A nanobody against prefoldin subunit 6

The target is prefoldin subunit 6, part of a eukaryotic chaperone complex. All structures and binding effects described here are model predictions, and none is an experimental finding.

Target sequence: MSLQAKLQTASAEFQKLQIDLARAVEARQKLDAQLSENELVKKEFAQLKPENAVFKLIGPVLVKQDQAEAKTNVETRLDFIRSEMSMSFPTQIKDIEGKQEKKKSELVQMQAALQQQAQQATGPSGP

Starting nanobody: QVQLVESGGGVVQPGRSLRLSCAASGFTFSETWMGWYRQAPGKQRELVAVINSSGDYTNYADSVKGRFTISRDNSKNTMYLQMNSLKPEDTAVYYCAKELIIGGWSYPDYWGQGTQVTVSS

The predicted pose of the binder on its target:
Amino acid sequence: MSLQAKLQTASAEFQKLQIDLARAVEARQKLDAQLSENELVKKEFAQLKPENAVFKLIGPVLVKQDQAEAKTNVETRLDFIRSEMSMSFPTQIKDIEGKQEKKKSELVQMQAALQQQAQQATGPSGP
Amino acid sequence: QVQLVESGGGVVQPGRSLRLSCAASGFTFSETWMGWYRQAPGKQRELVAVINSSGDYTNYADSVKGRFTISRDNSKNTMYLQMNSLKPEDTAVYYCAKELIIGGWSYPDYWGQGTQVTVSS
């Protein structure tokens, strides 16, 4: 594989890593908003009296839910979100950023080598 | 400060009609789902009817379908319950409620003081 072909492959991989990072950050932001929302739900549910009805909103429709089950569902959702925010996303983002930095260094070295090869060559360099 | 004030309750004979009103203040009524609930002596409070913010979606307890109609007038910050063909089993304290919708859940977070409806001969 020629140096120019290797550069094109590495450049595409770097662009993919940029996309992957943007998607991970966006997913984290969405889950952070859900964290705030579900923490408010938990706070409101803690103030419910046993006789208070709770409903799940499915589209425009209210579906009555058992209060104890609703509280458990919210806690389970919160535990999942907290785990993603504290462990999964930091690890994923740090991994992508590390790969980006490594690929960026490779790109800089390949670009410099290609420039030097072009300046010193009396004709085109081969693969 | 959210305030919900019910009116229109009373004592009526079976088969007659009543119209309940709920005057709302202290929140953006036109963006808020509302409900009517009732509590008979010795029973748990139950949902009677719910209406969304625009009024184009309504839902009713099976026991009142076809007899009761929930409606709202967002220009007056008022919700209504038209109760037709009343039965003795409709006897209860009727409560207006503000429905809090958050995180895909709905529950009444504020209540009025209630209005008594008694259906008896």

Residues are numbered sequentially along each chain, without an antibody numbering scheme. The binder's CDR3 loop lies along a target strand, with Gly104 and Ser106 making backbone hydrogen bonds to target Leu57 and Phe55. Between them, binder Trp105 nestles among target residues including Val41, Phe45, Val54 and Val74. Binder Leu100, Ile102 and Tyr107 meet the helix carrying target Glu44, while binder Trp33, Val50 and Tyr57 cover the patch around target Pro60 and Leu62. Each step edits the parent, meaning the best design so far.

Step 1. The edits are Tyr57 to Thr and Ser106 to Asp. The tyrosine rests on target Pro60, and the serine on target Leu62. Consider this pair, which tends to worsen predicted binding. No reliable pose emerges, so lost aromatic packing and a charge near hydrophobic residues are only possible causes. The parent stays.

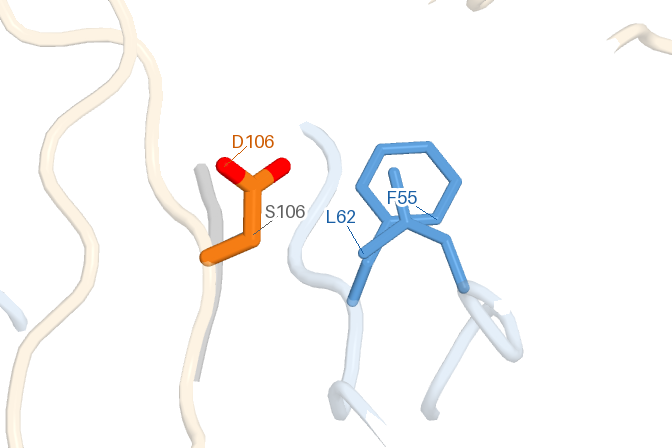
Ser106 to Asp near target Phe55 and Leu62, with the old side chain gray, the new one orange and target residues blue. Each close-up shows one of several predicted models, with close polar atoms joined by dashes; the text follows the consensus of the predictions, so the two can differ.

Step 2. Leu100 to Lys changes a residue lying against target Glu44, and Ser106 to Ile changes one beside target Phe55 and Leu62. Checked in silico, the pair looks like an upgrade and becomes the parent. Lys100 forms a salt bridge with target Glu44, while Ile106 keeps the backbone bond and also reaches target Leu57. Either could explain the gain, which comes despite some lost packing at binder Trp33 and Val50.

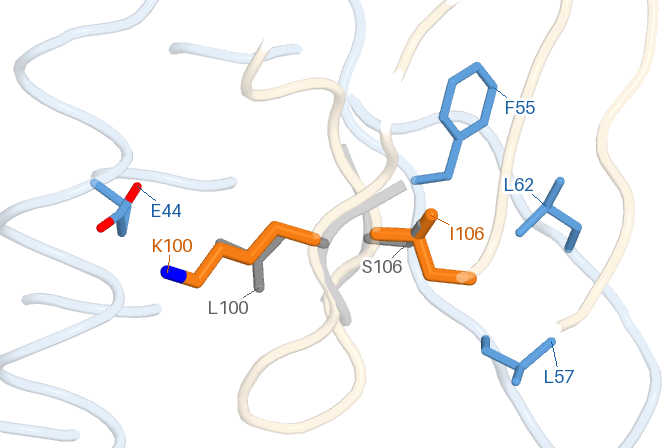
Ser106 to Ile and Leu100 to Lys, with target Glu44, Phe55, Leu57 and Leu62.

Step 3. Next come Ile101 to Val and Pro108 to Ile. In this parent Ile101 has no consistent target contact, and Pro108 grazes target Leu48 and Ala53. When you put both into the binder, predicted affinity rises, and both are carried forward. Neither new side chain engages the target much, but binder Tyr57 now meets target Leu57, so the binder may settle differently.

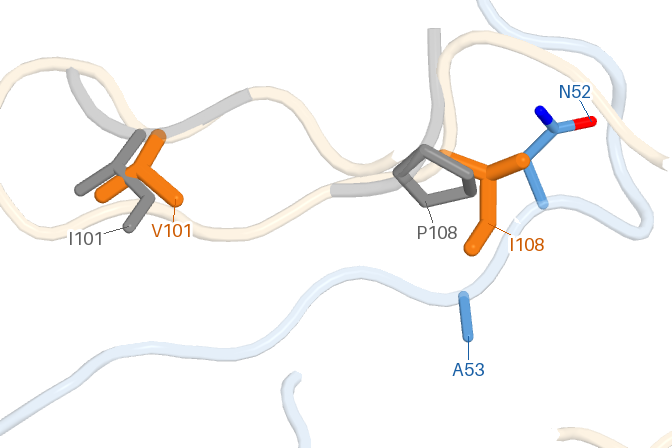
Pro108 to Ile and Ile101 to Val, with target Asn52 and Ala53.

Step 4. Trp33 to Ile and Tyr57 to Phe alter two residues touching target Leu57. The tyrosine also rests on target Pro60 and hydrogen-bonds to its backbone. The model suggests that these edits leave affinity far lower than before, and they are dropped. No dependable pose results, and either the missing hydroxyl or the missing tryptophan ring could be responsible.

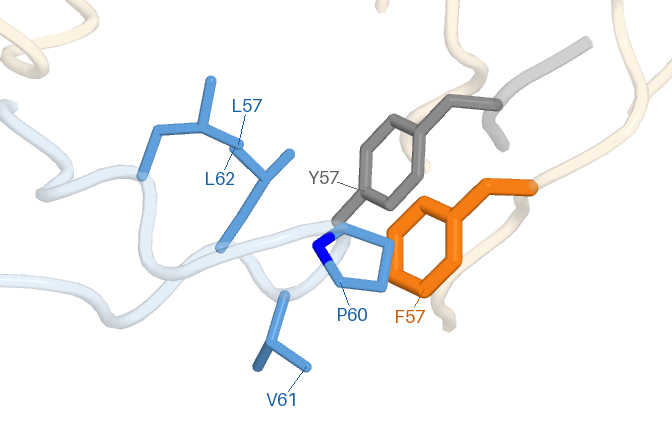
Tyr57 to Phe, with target Leu57, Pro60, Val61 and Leu62.

Step 5. Trp105 to Tyr changes the residue lodged between the target's helices and strand, against Val41, Phe45, Lys56 and Val74. Consider this swap, which tends to worsen predicted binding sharply. The binder cannot be placed with confidence, and the parent stays. A single ring probably cannot fill the space that tryptophan occupies.

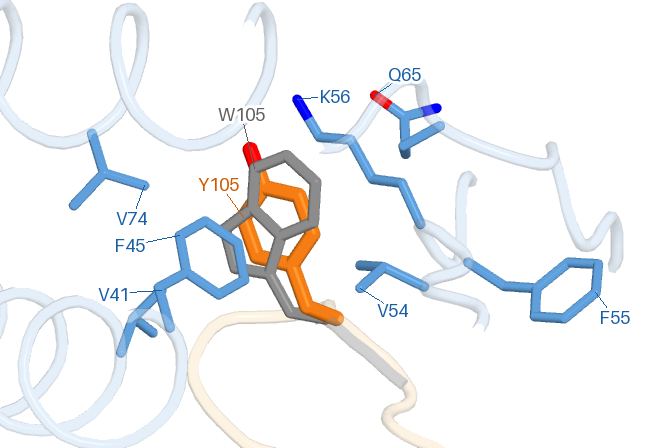
Trp105 to Tyr among target Val41, Phe45, Val54, Lys56 and Val74.

Step 6. Ile106 to Val shortens a side chain on target Leu62, and Ile108 to Pro replaces one skimming target Leu48, Asn52 and Ala53. Checked in silico, this looks like a wash, so the parent is kept. Both positions retain their contacts, suggesting that neither specifically needs isoleucine.

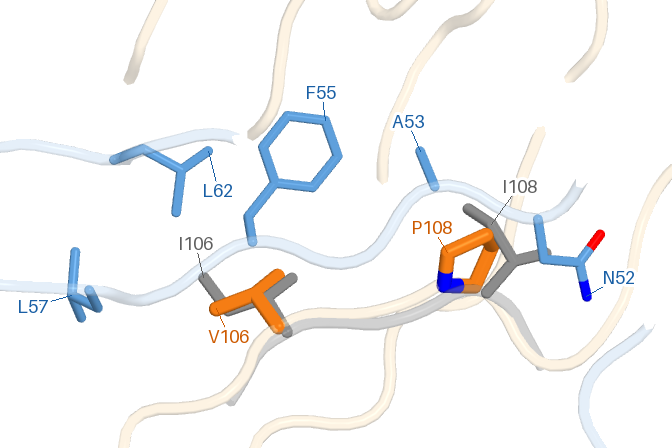
Ile106 to Val and Ile108 to Pro, with target Asn52, Ala53, Phe55 and Leu62.

Step 7. Gly103 to Asp comes with Trp105 to Phe. The glycine's backbone hydrogen-bonds to target Lys56, which also borders the tryptophan's pocket. When you make both edits, predicted affinity falls steeply, and neither is kept. There is no trustworthy pose. An undersized ring would agree with step 5, though losing glycine's flexibility may also matter.

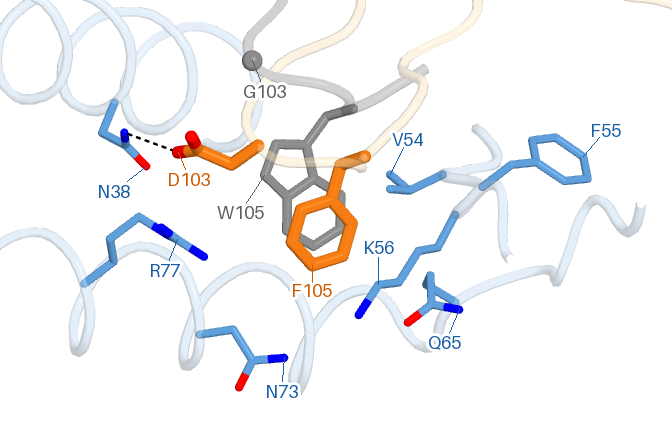
Trp105 to Phe and Gly103 to Asp, with target Val54, Lys56, Gln65 and Asn73.

Step 8. Lys100 to His replaces the salt-bridge partner of target Glu44. The model suggests that this leaves affinity much lower, so lysine stays. Histidine, shorter and mostly uncharged at neutral pH, only brushes the glutamate. This single edit points to the salt bridge as an important contact.

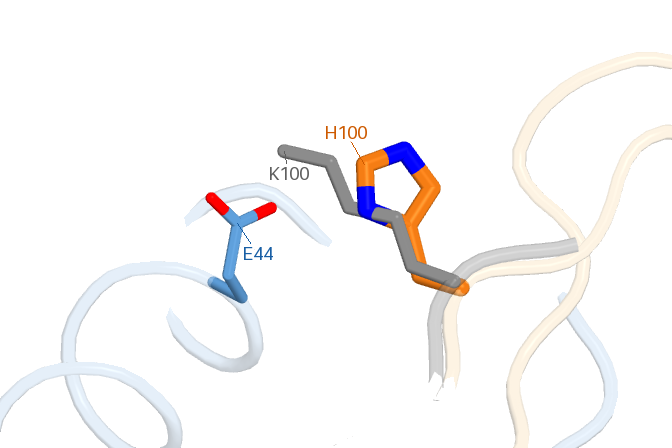
Lys100 to His beside target Glu44.

Step 9. The edits are Val50 to Leu and Tyr107 to Glu. The valine just reaches target Leu62, while the tyrosine lies across target Glu44, Phe45 and Leu48. Consider this combination, which greatly worsens modelled binding and is set aside. The pose is uncertain. Repulsion between the new glutamate and target Glu44 is plausible, but crowding by Leu50 cannot be excluded.

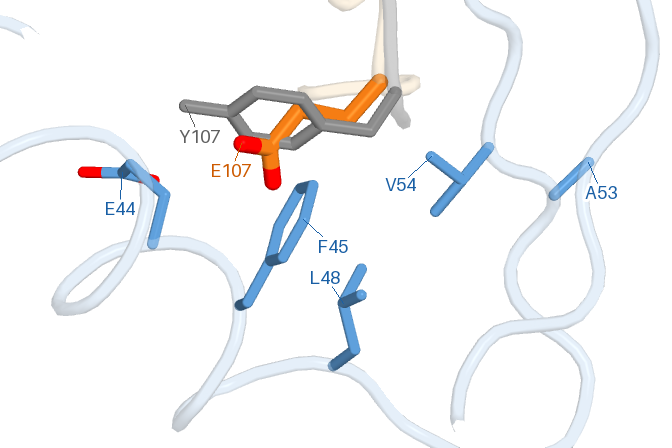
Tyr107 to Glu, with target Glu44, Phe45 and Leu48.

Step 10. Ile106 to Val now appears alone, at the residue bonded to the backbone of target Phe55 and touching target Leu62. Checked in silico, it looks about even, and the parent stands. Valine preserves both contacts, so isoleucine's extra carbon seems to add little.

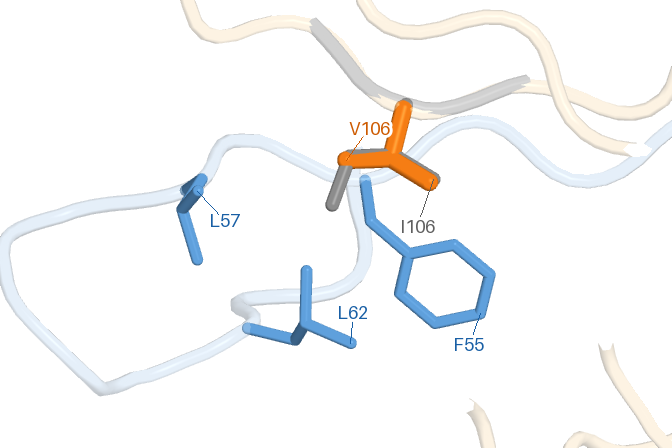
Ile106 to Val, with target Phe55, Leu57 and Leu62.

Step 11. Ile102 to Phe enlarges a side chain resting on the target helix at Glu37, Leu40 and Val41. When you put it into the binder, expected affinity drops a long way, so isoleucine remains. Phenylalanine touches the same residues, and the contacts therefore do not explain the loss. A flat ring may fit this surface less well.

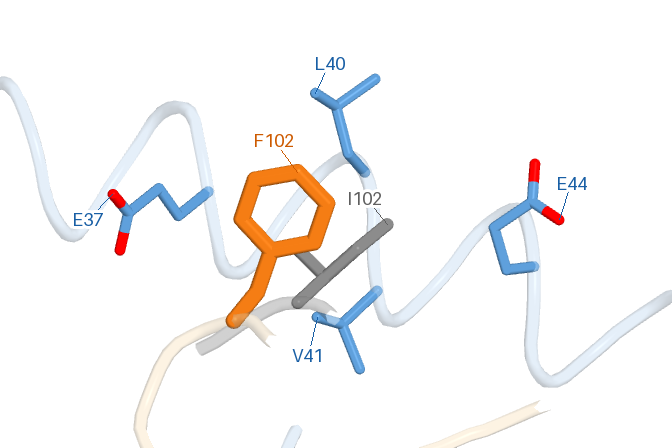
Ile102 to Phe, with target Glu37, Leu40, Val41 and Glu44.

Step 12. Tyr57 to Ile is paired with Ile106 to Thr. The tyrosine contacts target Leu57 and Pro60, and Ile106 sits on target Leu62. The model suggests that the pair leaves affinity far below the parent's, and it is discarded. Thr106 keeps that position's contacts, whereas binder Ile57 retains only packing against Pro60, and binder Gly103 loses its bond to target Lys56. Removing the tyrosine seems the likelier cause, although threonine's polarity may contribute.

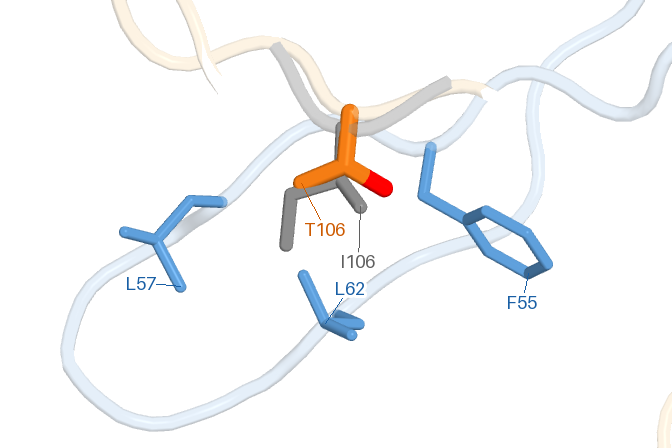
Ile106 to Thr, with target Phe55, Leu57 and Leu62.

Step 13. Tyr57 to Val changes only the residue that covers target Leu57 and Pro60 and bonds to the latter's backbone. Consider this edit, which tends to weaken predicted binding severely and is not kept. Valine makes no lasting target contact. Binder Asn59 picks up a bond to the Pro60 backbone, but this apparently cannot replace the tyrosine's ring and hydroxyl.

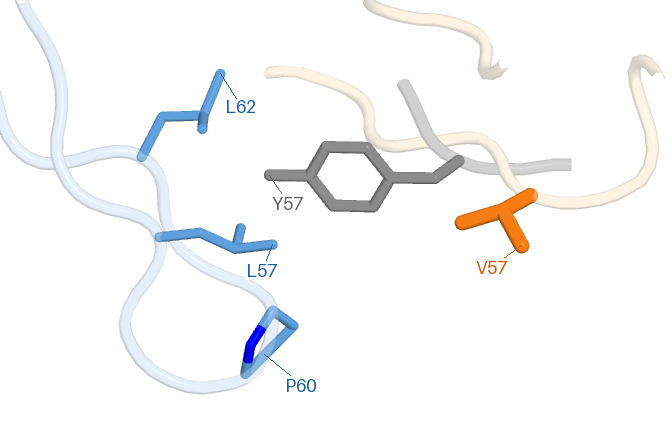
Tyr57 to Val, with target Leu57, Pro60 and Leu62.

Step 14. Ile106 to Met returns to the position that pairs with the backbone of target Phe55 and leans on target Leu62. Checked in silico, it looks like an upgrade and gives a new parent. Methionine keeps both contacts and adds packing against Phe55, probably because its longer, flexible chain reaches farther.

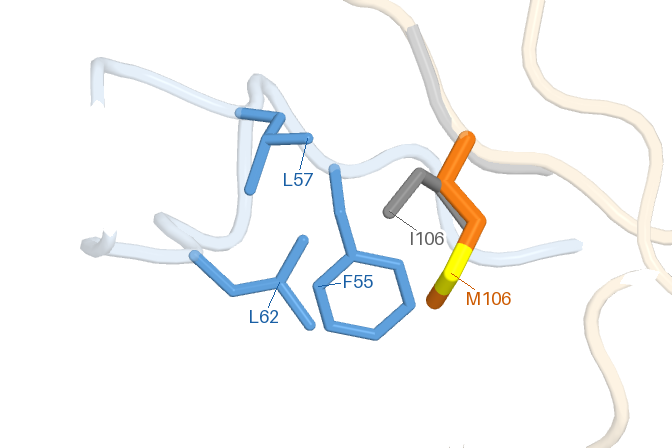
Ile106 to Met, with target Phe55, Leu57 and Leu62.

Step 15. Tyr57 to Gly and Tyr107 to Ile replace one ring on target Leu57 and Pro60 and another on target Glu44, Phe45 and Leu48. When you introduce both, computed affinity falls heavily, and the parent stays. Gly57 loses steady contact, and Ile107 holds only Phe45. Both losses may count, though step 13 suggests the first could suffice.

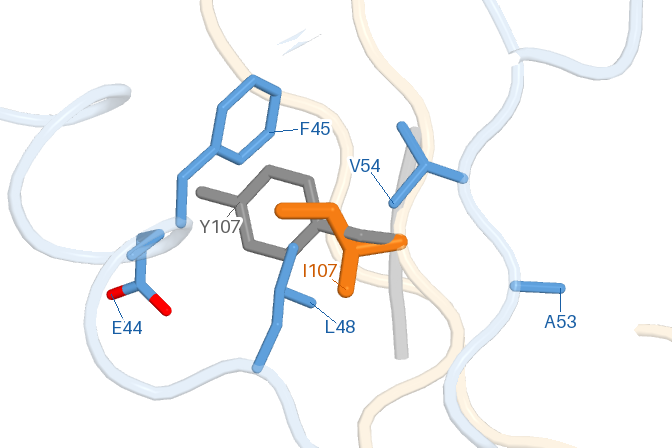
Tyr107 to Ile, with target Glu44, Phe45 and Leu48.

Step 16. Asn59 to Gln lengthens a side chain that lightly touches target Leu62. The model suggests that this leaves affinity about where it was, so the parent is retained. Glutamine packs against Leu62 and hydrogen-bonds to its backbone, but the cost of ordering and desolvating the side chain may cancel the benefit.

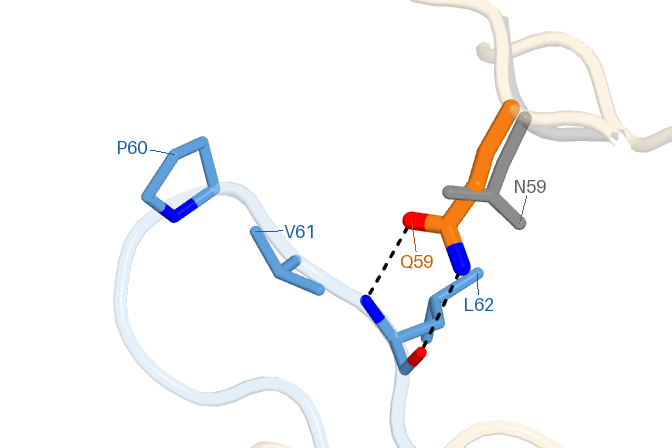
Asn59 to Gln, with target Pro60, Val61 and Leu62.

The best design overall comes from step 14 and carries Leu100 to Lys, Ile101 to Val, Ser106 to Met and Pro108 to Ile. It is predicted to bind far better than the start, with moderate confidence in the modelled interface.

Final sequence: QVQLVESGGGVVQPGRSLRLSCAASGFTFSETWMGWYRQAPGKQRELVAVINSSGDYTNYADSVKGRFTISRDNSKNTMYLQMNSLKPEDTAVYYCAKEKVIGGWMYIDYWGQGTQVTVSS

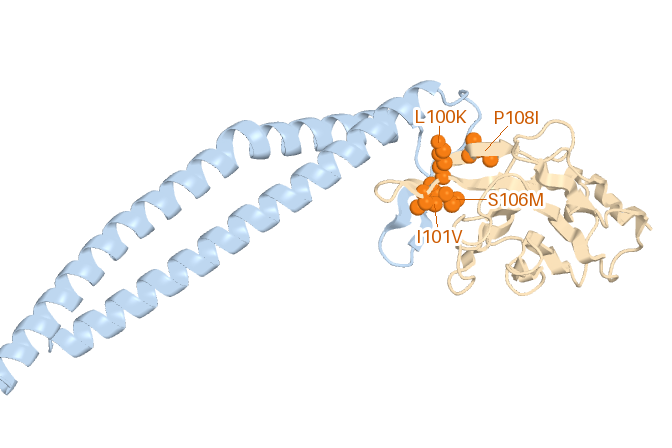
The final complex, with the target pale blue, the binder pale orange and side chains that differ from the start as orange spheres.

The predictions favor a binder whose CDR3 backbone pairs with target Phe55 and Leu57, with Trp105 filling the adjacent pocket. Along the target helix, they favor branched, aliphatic Ile102 and a positive Lys100 that reaches target Glu44. Tyr107 also seems worth keeping, though it is never edited alone. Binder position 106 suits a hydrophobic side chain, with methionine ahead of isoleucine and valine. In CDR2, Tyr57 supplies both a ring and a hydrogen bond at target Pro60, while binder positions 59 and 108 appear more tolerant.

The predictions argue against smaller rings at binder position 105, phenylalanine at 102, histidine at 100 and small side chains at 57. Acidic residues at 103, 106 and 107 also look unfavorable, although that evidence comes only from paired edits.